Student: One phenylalanine gives this site its character. It sits on a loop of the target, just past a helix, and offers a greasy, aromatic face. The target is a DUF4288 domain-containing protein from Bacillus, and the binder is a nanobody.
Target sequence: MRRIYSAKLLFESILSPSNIPDKIFEERIVLVKAKNQRQVKEIVKQGFPEETYDNAEGGQTNIKLEPF
Starting binder sequence: QVQLVESGGGLVQAGDSLRLSCAASGRTFSDYGMGWFRQALGKEREFVAVISYDGDITYYTDSVKGRFTISRDNAKNTVYLQMNSLKPEDTAVYYCARDRPRNILVIGNYADDFYWGQGTQVTVSS

Tutor: That residue is F48 of the target. All the structures and outcomes we discuss are computed, not measured, so take every word about binding as a prediction. We number residues straight along each chain, not by an antibody scheme.

Student: How does the starting binder sit there?

Tutor: In the model, its long CDR3 loop runs beside a target strand. Backbone hydrogen bonds pair binder N103 with K33, L105 with L31 and I107 with I29. Binder I104 and V106 both reach V30 and F48. At the edges, D56 in CDR2 forms a salt bridge with K33, and D113 in CDR3 forms one with R28.

Student: The first variant makes two CDR3 changes, I104→N and I107→L. I104 packs against V30, I43, G47 and F48, and I107 against I29 and L31. How does predicted binding shift, if at all?

Tutor: It shifts sharply downward. The model finds no dependable way to dock this variant, so there are no new contacts to read. Asparagine's polar side chain probably suits that greasy pocket poorly, but the two changes aren't tested apart. The starting design remains the running best.

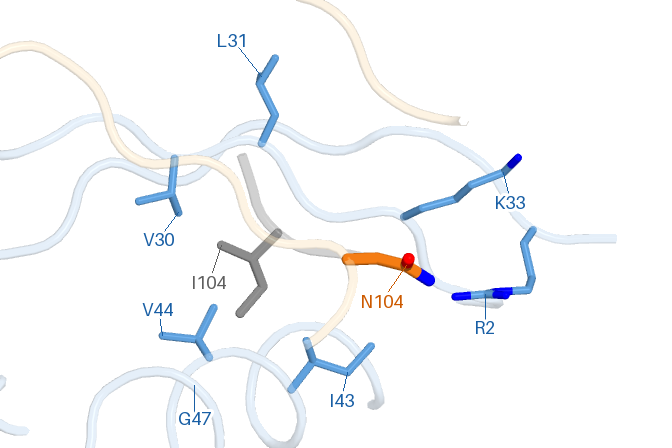
I104→N in close-up, with the old side chain gray, the new one orange and target residues including V30, I43 and G47 blue. In every panel, a dashed line is a polar contact in that particular model; the discussion ignores those that don't recur across predictions.

Student: Next come R100→H, I104→Y and I107→R, all in CDR3. R100's side chain hydrogen-bonds to the backbone of G47 and lies against F48. How does this variant bind compared with the running best?

Tutor: Much more weakly, by prediction, and again without a trustworthy docked structure. One plausible cause is the arginine at 107, which puts a charge where isoleucine rested on greasy I29 and L31. The other two changes could matter as well. The running best is unchanged.

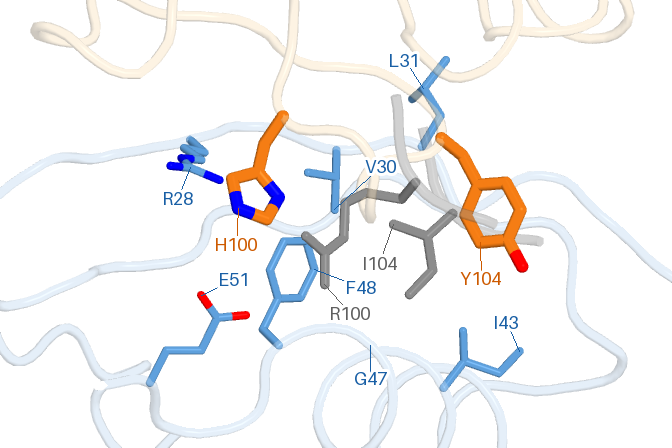
I104→Y and R100→H in close-up, with target residues including V30, I43, G47 and F48.

Student: Now Y59→L in CDR2 and L105→F in CDR3. Y59 only grazes L31, while L105 pairs with L31 through its backbone. Is this variant preferred over the running best?

Tutor: No, the running best is predicted to bind far better. The variant's position on the target can't be modelled reliably. The old contacts don't explain the size of the loss, since L105's listed bond comes from its backbone, which phenylalanine also has. The starting design stays in place.

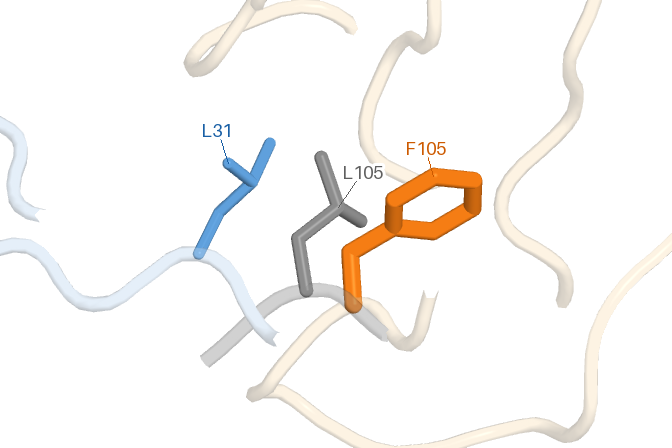
L105→F in close-up, beside target residue L31.

Student: True or false: relative to the running best, I104→W, V106→D and D112→I together favor binding? V106 packs on R28, V30 and F48, and D112 just brushes Y53. All three are in CDR3.

Tutor: False; they are predicted to disfavor it strongly, and the docked arrangement is uncertain. Aspartate at 106 likely gives up greasy contact with V30 and F48, though the tryptophan may be at fault too. We keep the running best.

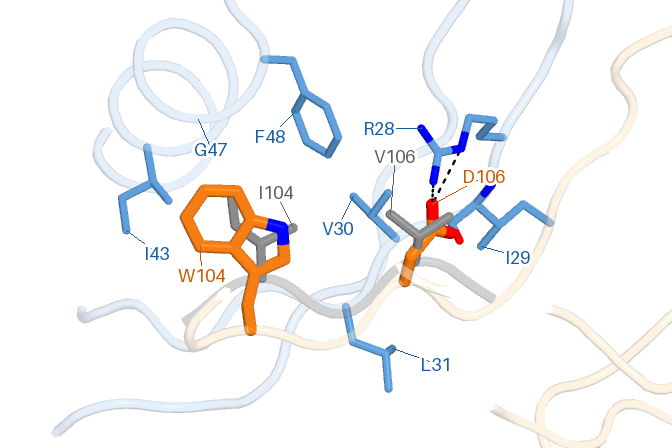
I104→W and V106→D in close-up, with target residues including R28, V30, I43 and F48.

Student: The next variant pairs R100→N with L105→F, both in CDR3. Does binding shift?

Tutor: Downward, and by a lot, in the predictions. No reliable complex emerges. Asparagine is shorter than arginine and carries no charge, so it may fail to replace R100's contacts with G47 and F48. Phenylalanine at 105 is present in another losing variant, but has yet to be tried alone. The running best stands.

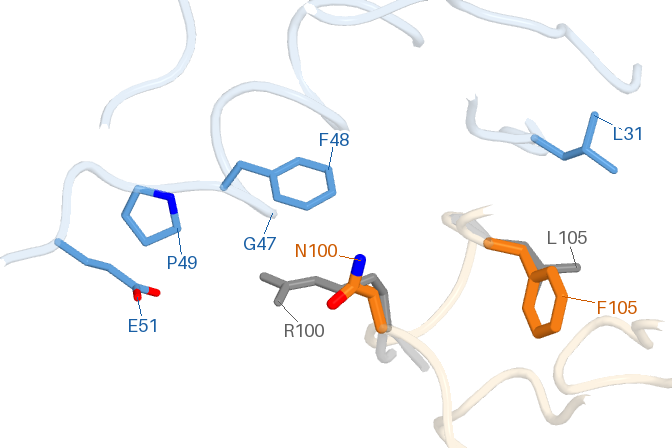
L105→F and R100→N in close-up, with target residues including L31, G47 and F48.

Student: Then I57→V in CDR2, with V106→M and I107→D in CDR3. I57 packs on I4. How does this one compare?

Tutor: It is expected to bind far more weakly than the running best, and its pose is unreliable. Aspartate at 107 probably hurts, as a charged group replaces a greasy one beside I29 and L31. Valine at 57 and methionine at 106 can't be judged from this mixture. Nothing is carried forward.

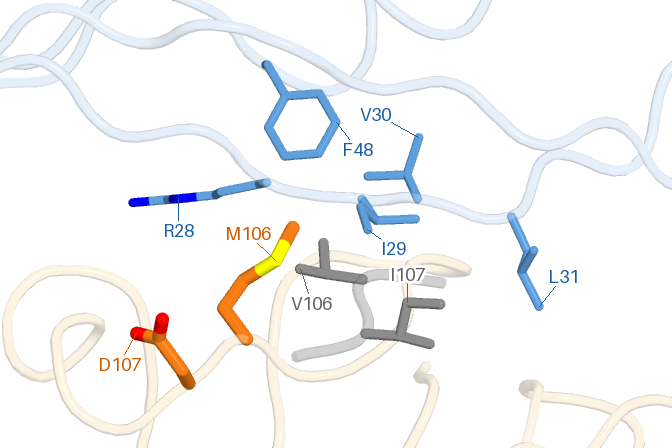
V106→M and I107→D in close-up, laid onto the earlier design's pose, with target residues including I29, V30, L31 and F48.

Student: What about R100→N, N103→M and Y110→F, all in CDR3? N103 hydrogen-bonds to R2, pairs with K33 through the backbone and also packs on K33. Y110 lightly touches R28. Would this variant be preferred?

Tutor: No, the running best is predicted to be much the better binder. Once more the model commits to no clear placement. Methionine's side chain can't readily replace the hydrogen bond to R2, which may contribute, but three changes are tangled together here. The running best holds.

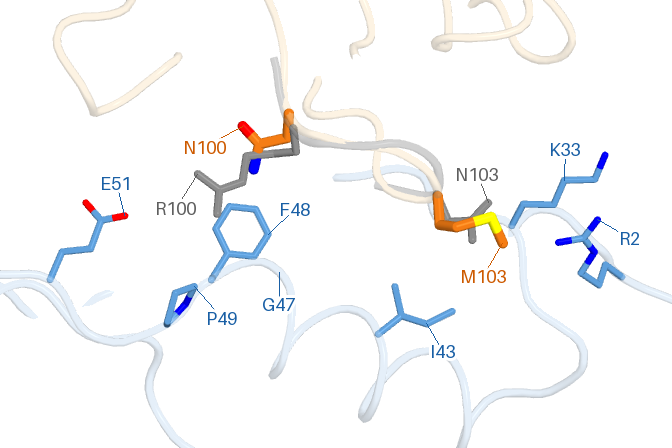
N103→M and R100→N in close-up, with target residues including R2, K33, G47 and F48.

Student: True or false: L105→Y with D113→W, both in CDR3, favors binding over the running best? D113 bridges to R28 but also sits near E51, which has the same charge.

Tutor: False; a large predicted loss follows, with no firm docked structure. Tryptophan removes the negative charge that pairs with R28, a likely cost, although tyrosine at 105 may share the blame. The starting design is still the running best.

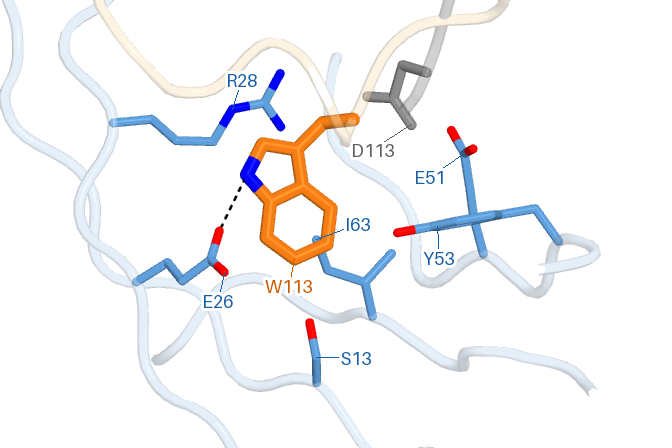
D113→W in close-up, with target residues including R28, E51 and Y53.

Student: Now V106→L and F114→R, again in CDR3. F114 has no steady contact with the target. Does binding shift?

Tutor: It shifts upward, by prediction. L106 still packs on R28 and F48 but no longer registers against V30, and R114 makes no steady contact. The contacts therefore don't explain the gain, and neither change can claim it alone. Both are carried forward in the new running best.

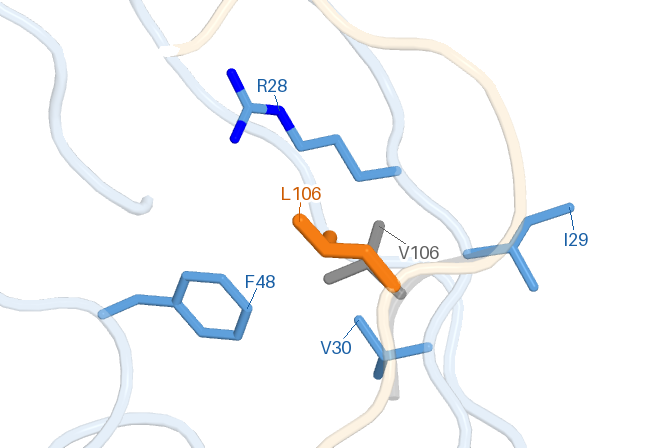
V106→L in close-up, with target residues R28, I29, V30 and F48.

Student: To that design we add N103→D and Y115→P in CDR3. Y115 has no steady target contact. How does the variant bind compared with the running best?

Tutor: More tightly, in the model's estimate. D103 keeps its backbone pairing with K33 and replaces the hydrogen bond to R2 with a salt bridge. Opposite charges suit each other, so this may well help. P115 touches nothing steadily, yet its share is untested. Both changes join the running best.

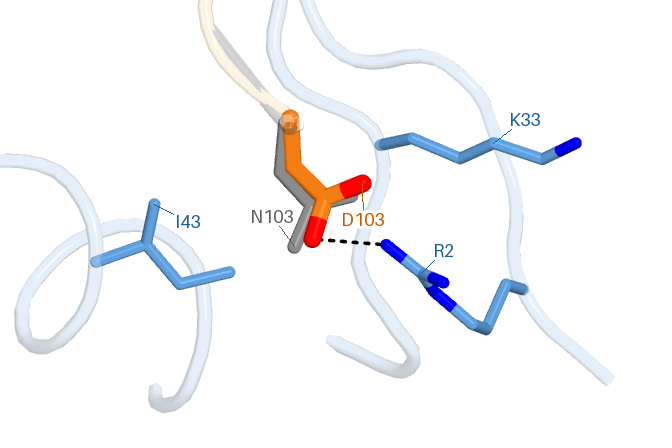
N103→D in close-up, with target residues R2, K33 and I43.

Student: Next are D56→E in CDR2, with Y110→F and D113→V in CDR3. In the running best, Y110 packs on R28 and its side chain hydrogen-bonds to the backbone of I29, while D113 now packs on Y53. Is the variant preferred?

Tutor: No, the running best is predicted to bind better. E56 keeps the salt bridge to K33, and V113 still packs on Y53. F110 stays against R28 but, lacking a hydroxyl, loses the bond to I29, which may account for part of the drop. I57's packing on K33 and A111's backbone bond to R28 vanish too. None of this is kept.

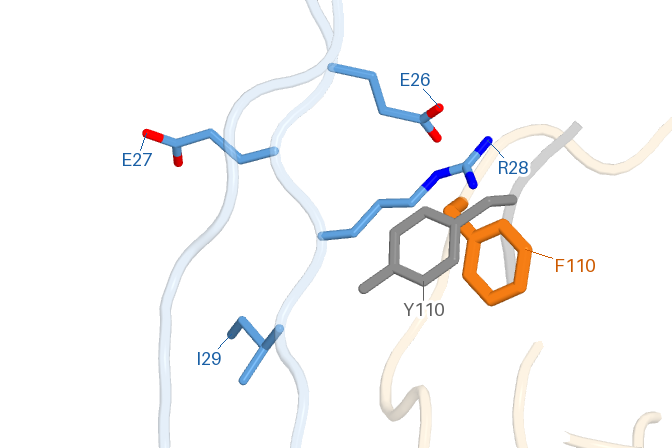
Y110→F in close-up, with target residues E26, E27, R28 and I29.

Student: True or false: L105→Y and Y110→W, both in CDR3, favor binding relative to the running best?

Tutor: False; they are predicted to disfavor it strongly. Here the complex is modelled clearly. Y105 keeps its backbone pairing and adds packing on L31, and D113 gains a hydrogen bond to Y53. W110 still packs on R28, but the bond to I29's backbone is gone, as is A111's to R28. Those losses fit the direction but hardly explain so large a fall. The running best remains.

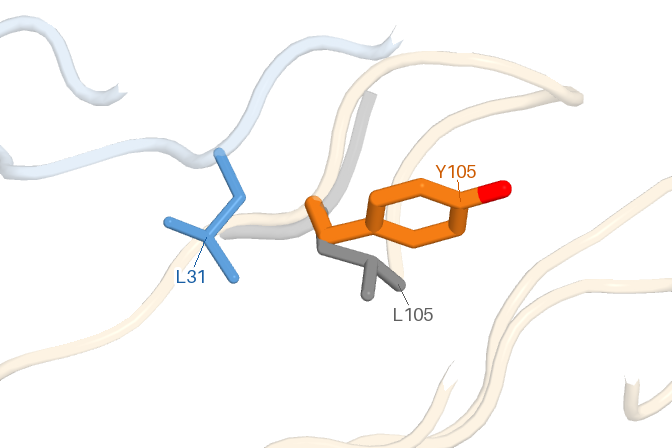
L105→Y in close-up, beside target residue L31.

Student: The next variant carries I107→V and D113→G, both in CDR3. Does binding shift, if at all?

Tutor: It doesn't shift noticeably, according to the predictions. V107 keeps the backbone pairing with I29 and the packing on I29 and L31, probably because valine is also greasy and only slightly smaller. G113 hardly meets Y53, with no visible penalty for the pair. With no gain, the running best stays.

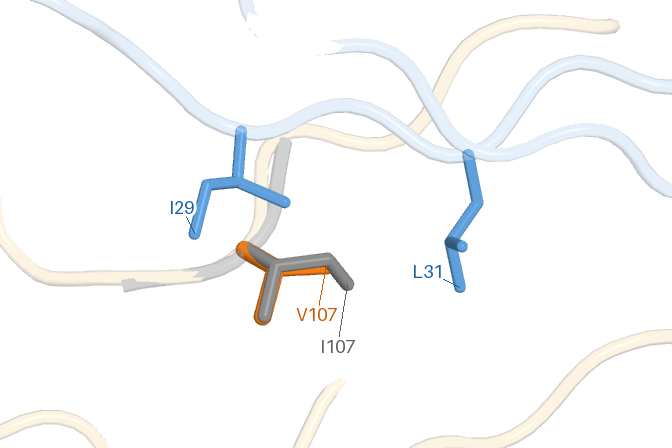
I107→V in close-up, with target residues I29 and L31.

Student: And I107→P with Y110→R in CDR3, compared with the running best?

Tutor: It is predicted to bind more weakly. P107 loses the paired backbone bonds with I29, leaving a single backbone bond to R28 and packing on L31. Proline has no backbone N–H, which likely limits that pairing. R110 only skims R28, and A111's backbone bond to R28 disappears. New packing by D103 on K33 and by L106 on V30 doesn't make up the difference. The running best is retained.

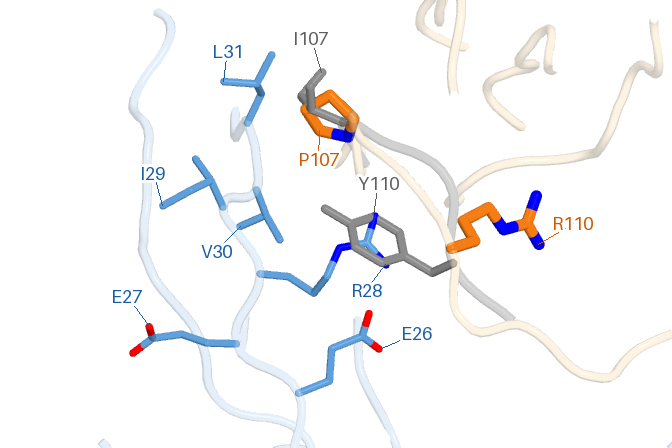
I107→P and Y110→R in close-up, with target residues including R28, I29 and L31.

Student: Now I57→D in CDR2, with I107→G and D113→V in CDR3. I57 packs on I4 and K33 in the running best. Would this variant be preferred?

Tutor: No, the running best is predicted to bind far better, and the variant has no dependable pose. Aspartate can't supply the greasy contact isoleucine makes with I4, a probable cost, but glycine also strips the side chain from 107. The changes aren't separated, and none is adopted.

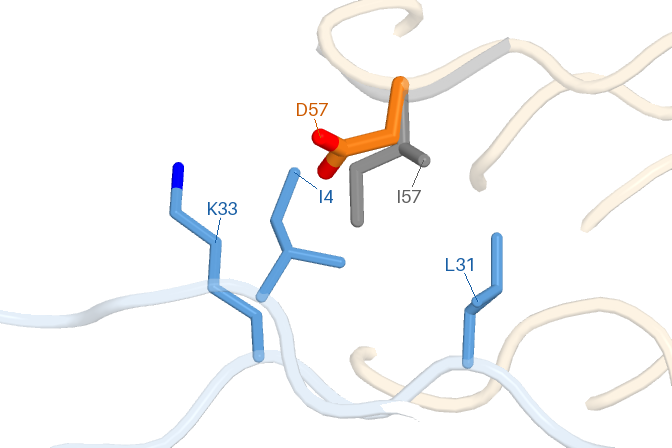
I57→D in close-up, laid onto the earlier design's pose, with target residues I4, L31 and K33.

Student: True or false: I57→M in CDR2, with R100→G and I107→L in CDR3, favors binding over the running best?

Tutor: True, as a prediction. M57 packs on I4, K33 and now L31, perhaps because its side chain is longer. L107 keeps all of I107's contacts. G100 gives up the contacts with G47 and F48, but neighboring P101 now packs on both. The Y110 bond to I29's backbone is lost, evidently without sinking the design. The three changes share the credit and enter the running best.

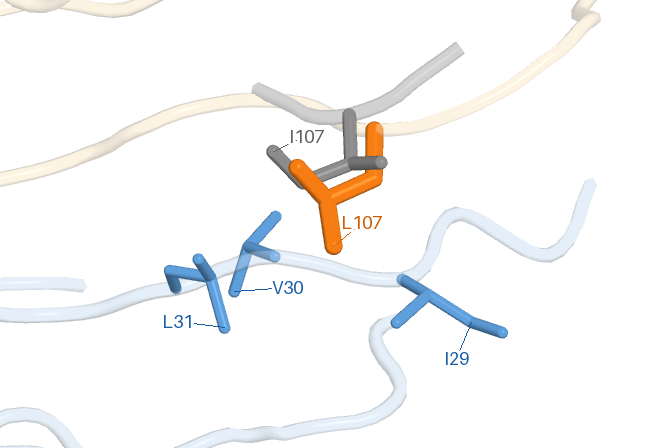
I107→L in close-up, with target residues I29, V30 and L31.

Student: Which design is best overall?

Tutor: This last one, predicted to bind far better than the start. It carries I57→M, R100→G, N103→D, V106→L, I107→L, F114→R and Y115→P.
Final binder sequence: QVQLVESGGGLVQAGDSLRLSCAASGRTFSDYGMGWFRQALGKEREFVAVISYDGDMTYYTDSVKGRFTISRDNAKNTVYLQMNSLKPEDTAVYYCARDGPRDILLLGNYADDRPWGQGTQVTVSS

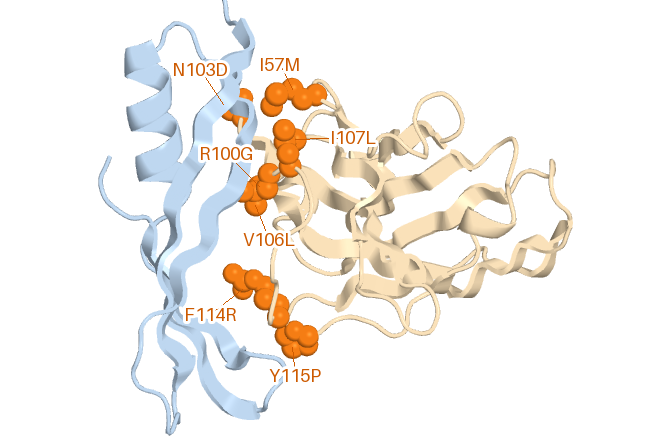
The whole final complex, target pale blue and binder pale orange, with side chains that differ from the start as orange spheres.

Student: So what does this target want from a binder?

Tutor: The predictions favor a CDR3 that pairs with the target strand through the backbones of 103, 105 and 107. At 107, a greasy side chain suits I29 and L31: leucine and valine both keep the contacts, while the variants with charge, glycine or proline all lose. Isoleucine at 104 and leucine at 106 serve the greasy patch around V30 and F48. Polar or bulky aromatic replacements at 104, and aspartate at 106, appear only in losing mixtures.

Student: And around that core?

Tutor: An acid at 103 suits R2, and D56 suits K33. Methionine at 57 reaches I4, L31 and K33. Leucine at 105 is the safer choice, since every variant with phenylalanine or tyrosine there loses, though never in isolation. Position 100 needn't be arginine, because glycine works in the final design. Position 113 looks forgiving, yet its aspartate ends up hydrogen-bonded to Y53 and T61, and R114 finally forms a salt bridge with E51. Above all, avoid placing charge against the greasy strand face or proline at 107, remembering that most of these changes were tested in company.